# Fitting a nanobody to an acidic, partly nonpolar face of YbeD

How does a binder cover nonpolar side chains when charged ones lie right beside them? Burying leucine or methionine is usually favorable, but stripping water from a glutamate is costly unless a polar partner takes its place. This site, formed by helices and adjoining loops, presents both. It belongs to YbeD, a proposed lipoate regulatory protein from a Candidatus Manganitrophaceae bacterium. All structures and changes in binding described here are predictions, and none is a measurement.

Target sequence: MNLDDTDQRVLFTYPCEWTYKVIGYQESAIRQAISELVTEKSFEVSFSNKSSTKKYVSLSLDLVLENEEEREAIYMALKQHPAIKMVL

Starting nanobody: QVQLVESGGGLVQAGGSLRLSCAASGFTSPIYYMAWYRQAPGKEREWVAAIDPKTGDTKYADSVKGRFTISRDNAKNTVYLQMNSLKPEDTAVYYCYVYSGRSYWGQGTQVTVSA

The predicted pose of the binder on its target:
């Protein structure tokens, strides 16, 4: 039944902790990009992974999102930055 | 002071057209994302269209694809929503949204489409 999910609209889990996986070639450039894009809330960035056979590095960006609109906006802002090749 | 000023709303018959404008001013940080949202009475706010201000890439909700066009004027930091083939279901308050380090919302402009 989807009725229980519909009744939980207030529980779309905002504000909520969210993690973006941010992938690019240079960790320092990714960290700089995140600092430029997220200026009025706290966040944590940590190293996640580096491909052993490829040139990509993955970072985790952790922050609290206030609503779905903010989640979409930050996703799109990250995705458009030249230092960032993929956002998950 | 950051300002988002919507205009162009009004009453129009089904099948008609309207063009909404949102003039963005007072931003000290780059604008990373510009979008239109709408909210009909008794419904949740929904995303309508977005534009990447750097690349010009656009995206649309399925309900408006082929009828609505989002665009911007780089020189004026203004985003537009051209709404064609309007339907009564498009009746809503339309909100301009900008992300520049944080979320900014306009006050909204009413669009009413009569049958």
């Amino acid at each position: 039944m989807n009725l229980d999910d519909t009744d939980q609209r207030v529980l779309f889990t905002y504000p909520c902790e969210w993690t973006y996986k941010v992938i690019g070639y240079q960790e320092s450039a990714i960290r700089q990009a995140i600092s430029e894009l997220v200026t009025e809330k706290s966040f944590e960035v940590s190293f996640s992974n580096k491909s052993s056979t490829k040139k990509y590095v993955s970072l985790s960006l952790d922050l609290v999102l206030e609503n779905e609109e903010e989640r979409e906006a930050i996703y799109m802002a990250l995705k458009q930055h030249p230092a960032i090749k993929m956002v998950l | 002071q950051v300002q988002l000023v919507e205009s162009g709303g009004g009453l129009v018959q089904a099948g008609g057209s309207l063009r909404l404008s949102c003039a963005a001013s007072g931003f000290t940080s780059p604008i990373y994302y510009m979008a239109w949202y709408r909210q009909a009475p008794g419904k949740e706010r929904e995303w309508v269209a977005a534009i990447d201000p750097k690349t010009g890439d656009t995206k649309y909700a399925d309900s408006v694809k082929g009828r609505f066009t989002i665009s911007r004027d780089n020189a004026k930091n203004t985003v537009y929503l051209q709404m064609n083939s309007l339907k009564p279901e498009d009746t809503a308050v339309y909100y301009c949204y900008v992300y520049s380090g944080r979320s900014y919302w306009g006050q909204g402009t009413q669009v009413t489409v009569s049958a």

Numbering runs sequentially along each chain, without an antibody scheme. Replacements are always in the binder, and each variant is compared with the incumbent, the best design so far.

## The CDR1 and CDR3 edges

What happens when Y32F in CDR1, D52S in CDR2 and S103D in CDR3 are combined?

Result: The variant is predicted to destabilize the complex greatly. In the incumbent, Tyr32 rests against target Leu37 and Ala77, Asp52 meets target Gln80, and Ser103 grazes target Glu70. The variant has no reliable modelled placement. Asp103 might repel Glu70, but the three effects cannot be separated.

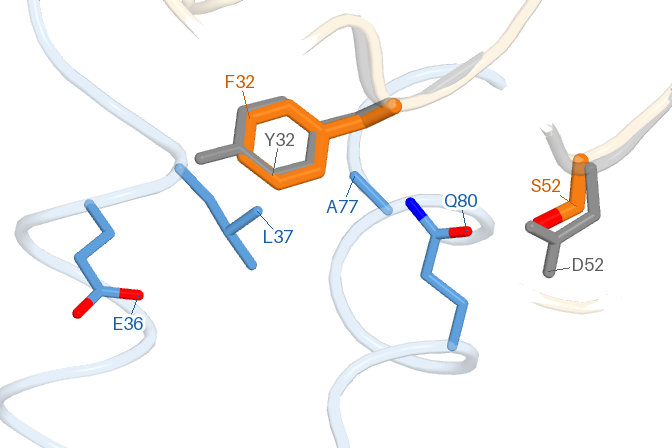
Y32F and D52S, overlaid on the earlier pose near target Leu37, Ala77 and Gln80, with old side chains gray, new ones orange and target residues blue. Each close-up shows one of several predicted models, with close polar atoms joined by dashes; some don't hold up in repeat predictions, and the text doesn't count them.

What does Y32A do alone?

Result: Predicted stability is essentially unchanged, and the incumbent stays. Ala32 only brushes target Leu37 and Ala77. The hydrogen bond from the backbone at position 32 to target Gln80 disappears, as does the one from binder Tyr99 to the Leu37 backbone. The ring appears dispensable, though the contacts do not explain why these losses cost so little.

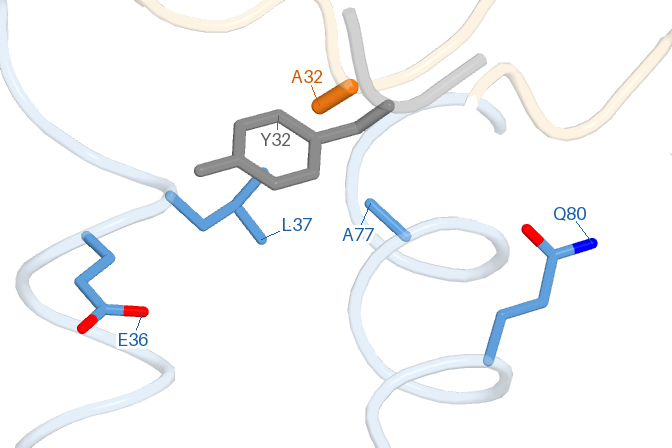
Y32A beside target Glu36, Leu37, Ala77 and Gln80.

How does Y32L compare?

Result: This replacement is predicted to destabilize the complex. Leucine looks suited to the nonpolar target residues that Tyr32 covers, yet no dependable pose emerges. Since alanine is tolerated, losing the ring is not a sufficient explanation.

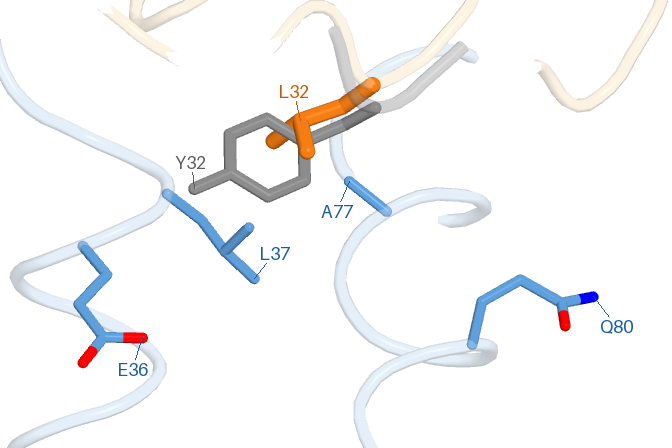
Y32L beside target Leu37, Ala77 and Gln80.

What follows from S103N in CDR3?

Result: The prediction is a less stable complex. Asparagine puts a short amide where serine lightly touches target Glu70. It could in principle donate a hydrogen bond, but its placement is unresolved and the cause remains open.

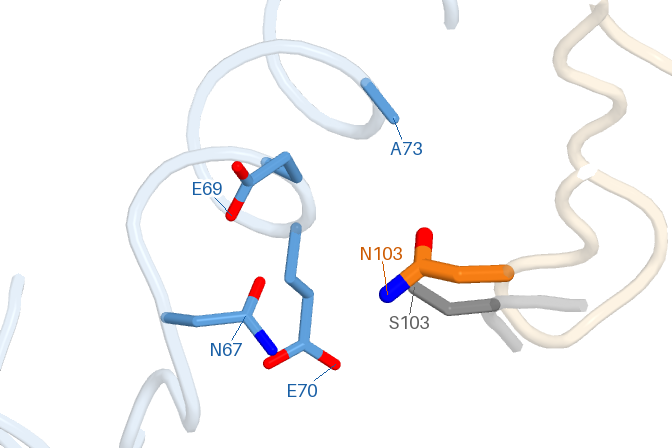
S103N near target Asn67, Glu69, Glu70 and Ala73.

Back in CDR1, what is the effect of Y32K?

Result: Lysine is predicted to destabilize the complex. A charge may be poorly accommodated against target Leu37 and Ala77, although no trustworthy pose confirms this, and uncharged leucine also loses here.

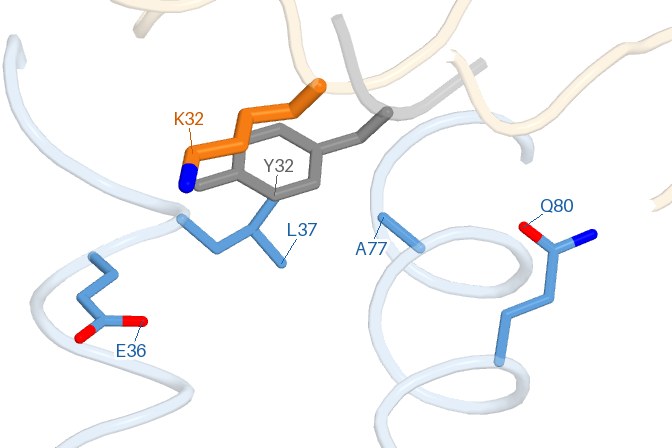
Y32K near target Glu36, Leu37, Ala77 and Gln80.

## CDR2 and the tyrosines of CDR3

How does D52S fare with Y99F and Y104E in CDR3?

Result: Together they are predicted to destabilize the complex, and the binding geometry becomes uncertain. Binder Tyr99 lies against target Ala73 and Ile74 and hydrogen-bonds to the Leu37 backbone, using a hydroxyl that phenylalanine lacks. Tyr104 has no lasting contact, but glutamate there adds negative charge near an acidic site. Either change, or shortening Asp52, could contribute.

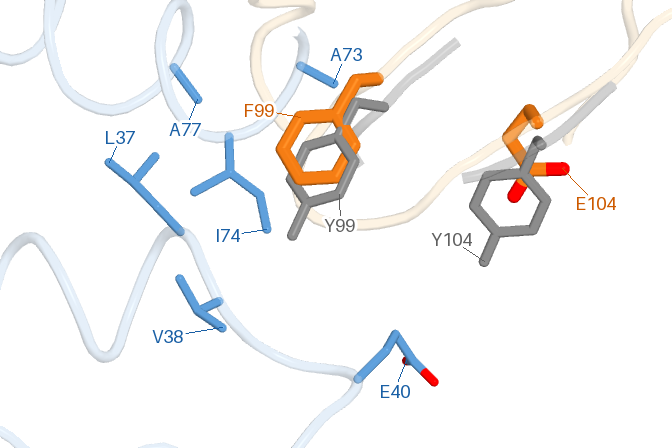
Y99F and Y104E with target Leu37, Glu40, Ala73 and Ile74.

What about D52E, Y97I and Y99R together?

Result: A large destabilization is predicted, with no settled pose. Binder Tyr97 and Tyr99 both cover target Ala73, and this variant removes both rings while lengthening the acid beside target Gln80. Arginine seems a poor match for Ala73 and Ile74, but its share of the loss is unknown.

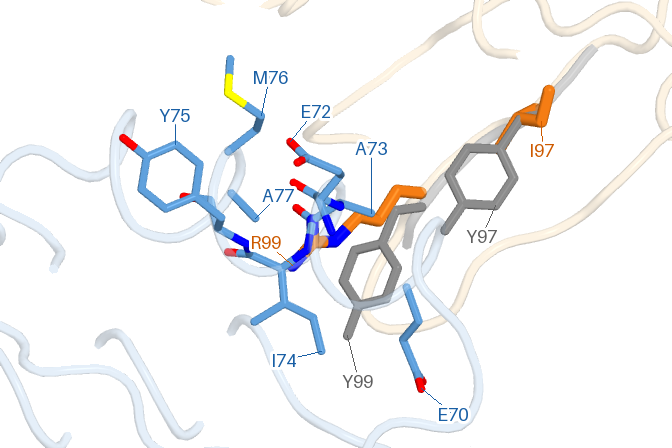
Y99R and Y97I, overlaid on the earlier pose near target Ala73, Ile74 and Ala77.

And the combination of D52Y, Y97R and R102Q?

Result: This set, too, is predicted to destabilize the complex severely. Binder Arg102 forms a salt bridge with target Glu40, which neutral glutamine cannot reproduce. A charge also replaces the ring over target Ala73, and a bulky ring replaces Asp52. Without a credible pose, none can be singled out.

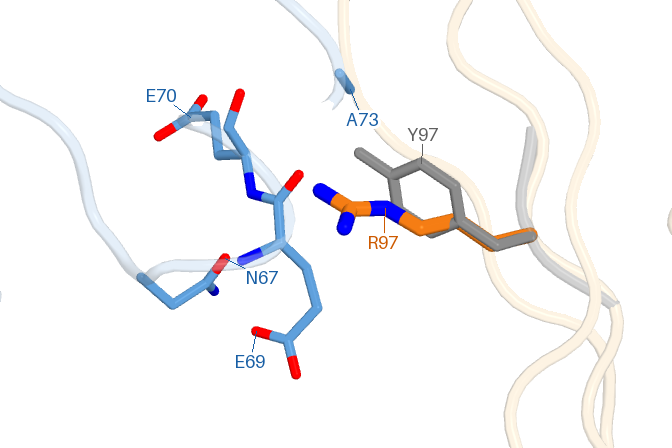
Y97R, overlaid on the earlier pose near target Glu69, Glu70 and Ala73.

What does P53Y do in CDR2?

Result: The complex is predicted to lose stability. Binder Pro53 has no persistent contact with the target and the variant cannot be placed reliably, so contacts offer no explanation. Proline restricts the backbone and may help shape the loop.

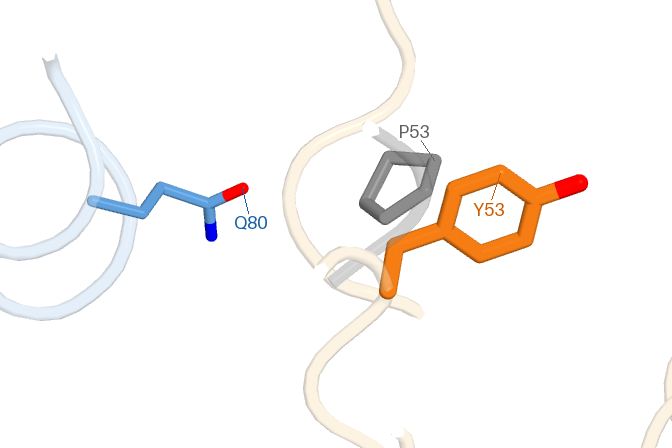
P53Y near target Gln80.

One residue earlier, what does D52I do?

Result: It is predicted to stabilize the complex, and this variant becomes the incumbent. Asp52 touches only target Gln80, whereas Ile52 keeps that contact and also reaches target Met76. A nonpolar side chain plausibly covers methionine without the cost of dehydrating a carboxylate. The earlier serine, glutamate and tyrosine all came with other replacements, so their individual merits are unknown.

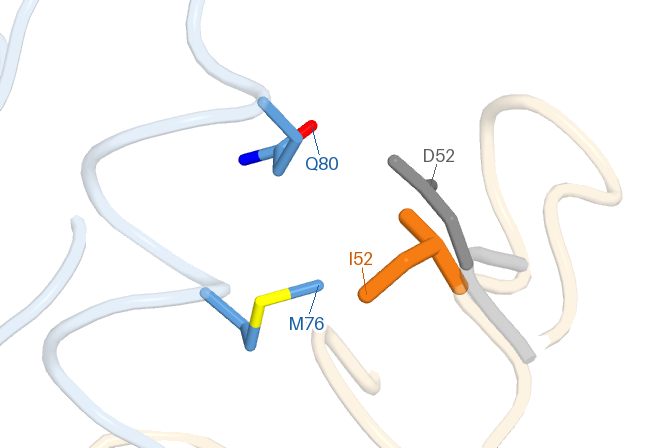
D52I against target Met76 and Gln80.

## CDR3 beside the glutamates

With Ile52 in place, what is the effect of S103K?

Result: Lysine is predicted to destabilize the complex markedly. A positive charge replacing the serine near target Glu70 looks attractive, yet the variant finds no convincing pose. Opposite charges evidently do not guarantee a fit.

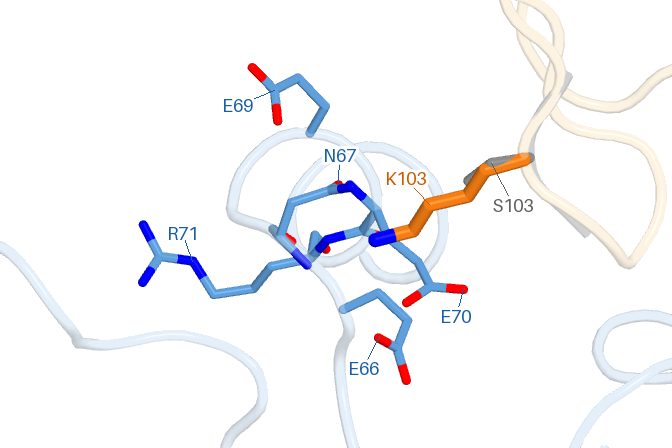
S103K, overlaid on the earlier pose near target Glu66, Asn67, Glu69 and Glu70.

How does S103Q fare?

Result: Glutamine is predicted to stabilize the complex and joins Ile52 in the new incumbent. Where serine makes glancing contact, Gln103 lies along target Glu70 and hydrogen-bonds to its backbone. Binder Tyr97 also gains a hydrogen bond to the backbone of target Glu69. Glutamine is one methylene longer than asparagine, which suggests that reach matters, although asparagine was tried before Ile52 arrived.

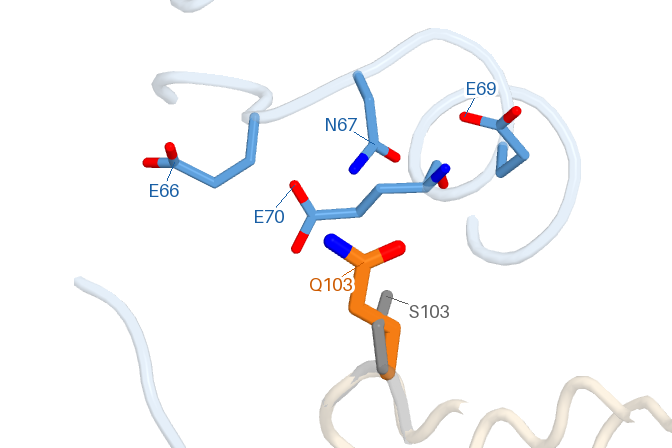
S103Q with target Asn67, Glu69 and Glu70.

What happens with Q103H?

Result: A sharp drop in stability is predicted. Histidine can form hydrogen bonds, but its rigid ring may be unable to reproduce glutamine's approach to the target Glu70 backbone. The pose is too uncertain to check.

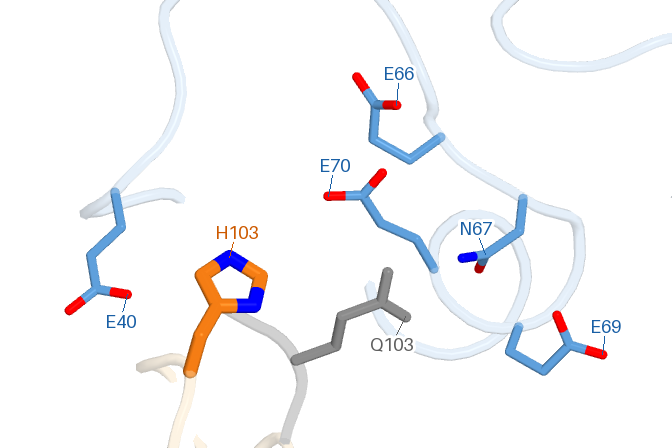
Q103H near target Asn67, Glu69 and Glu70.

What is the combined effect of D57S in CDR2, R102S and Q103E?

Result: The three are predicted to destabilize the complex strongly. Ser102 hydrogen-bonds to target Glu40, but the salt bridge is gone. Glu103 hydrogen-bonds to target Asn67, yet loses the bond to the Glu70 backbone and sits close to that residue's negative charge. Position 57 makes no lasting contact before or after. Poorer electrostatics is a likely cause, though no replacement is isolated.

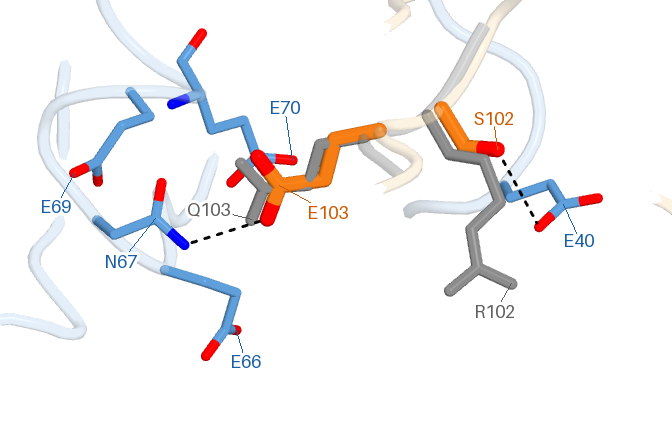
Q103E and R102S with target Glu40, Asn67 and Glu70.

## The loops around target Leu37 and Met76

What do P30S and Y32L in CDR1 do together with D57Y?

Result: The variant is predicted to stabilize the complex, and the incumbent takes on all three replacements. Unlike Asp57, Tyr57 lies against target Met76 and Gln80, and binder Ala50 and Lys59 now touch Met76 too. Position 30 stays clear of the target. Leu32 keeps contact with target Leu37 but gives up Ala77 and the hydrogen bond that Tyr32 makes, in the preceding design, to the target Glu36 backbone. Binder Tyr99 also loses Ala77, and binder Gly101 loses its hydrogen bonds to target Thr39.

Better coverage of Met76 may outweigh these losses, but credit cannot be assigned. Y32L alone is unfavorable in the starting design, so it is either offset here or dependent on context.

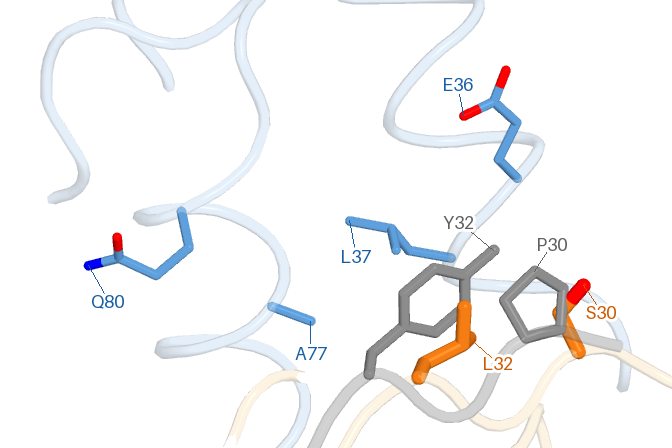
Y32L and P30S near target Glu36, Leu37, Ala77 and Gln80.

What does G101L do in CDR3?

Result: The prediction is a heavily destabilized complex, so glycine stays. Leu101 presses against target Leu37 and Glu40, which glycine only skims. However, binder Arg102 loses its close contact with Glu40, and Gln103 loses its hydrogen bond to the Glu70 backbone. The added bulk, or reduced backbone freedom, probably displaces these neighbors.

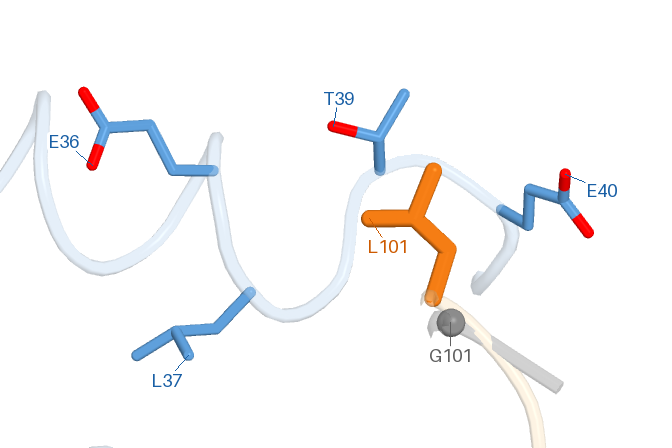
G101L with target Leu37, Thr39 and Glu40.

## What this target wants

The best design carries P30S, Y32L, D52I, D57Y and S103Q. Its interface is modelled with confidence, and its complex is predicted to be far more stable than the starting one.

Best design: QVQLVESGGGLVQAGGSLRLSCAASGFTSSILYMAWYRQAPGKEREWVAAIIPKTGYTKYADSVKGRFTISRDNAKNTVYLQMNSLKPEDTAVYYCYVYSGRQYWGQGTQVTVSA

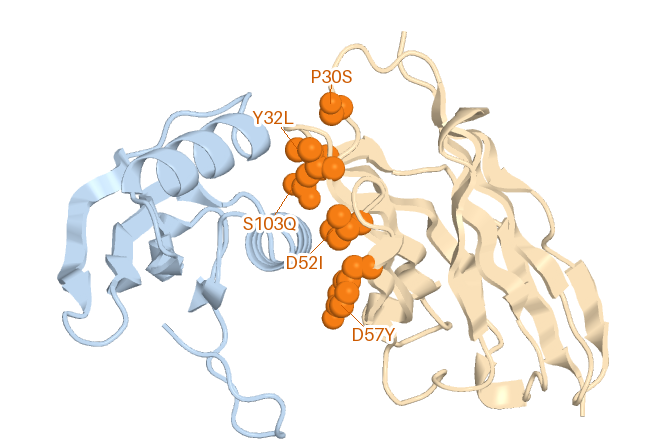
The whole complex, with the target pale blue, the binder pale orange and side chains that differ from the start as orange spheres.

The predictions favor nonpolar coverage of target Met76 and Gln80, supplied by binder Ile52 and, with less direct evidence, Tyr57. Binder Tyr33, Tyr97 and Tyr99 cover the helix around target Ala73, with the latter two also hydrogen-bonding to target backbone. Position 32 meets target Leu37, but its preference follows no simple size rule.

On the acidic side, the models favor a neutral, flexible amide, Gln103, which bonds to target Asn67 and the Glu70 backbone. They retain binder Arg102 beside target Glu40. Framework residues Tyr37 and Trp105 flank target Glu69, and binder Arg45 forms a salt bridge with it, though none of these three is varied.

The predictions argue against asparagine, lysine or histidine at 103, lysine at 32, and bulky replacements for Pro53 or Gly101. On the weaker evidence of combined replacements, they also discourage an acid at 103 and the removal of Tyr97, Tyr99 or Arg102.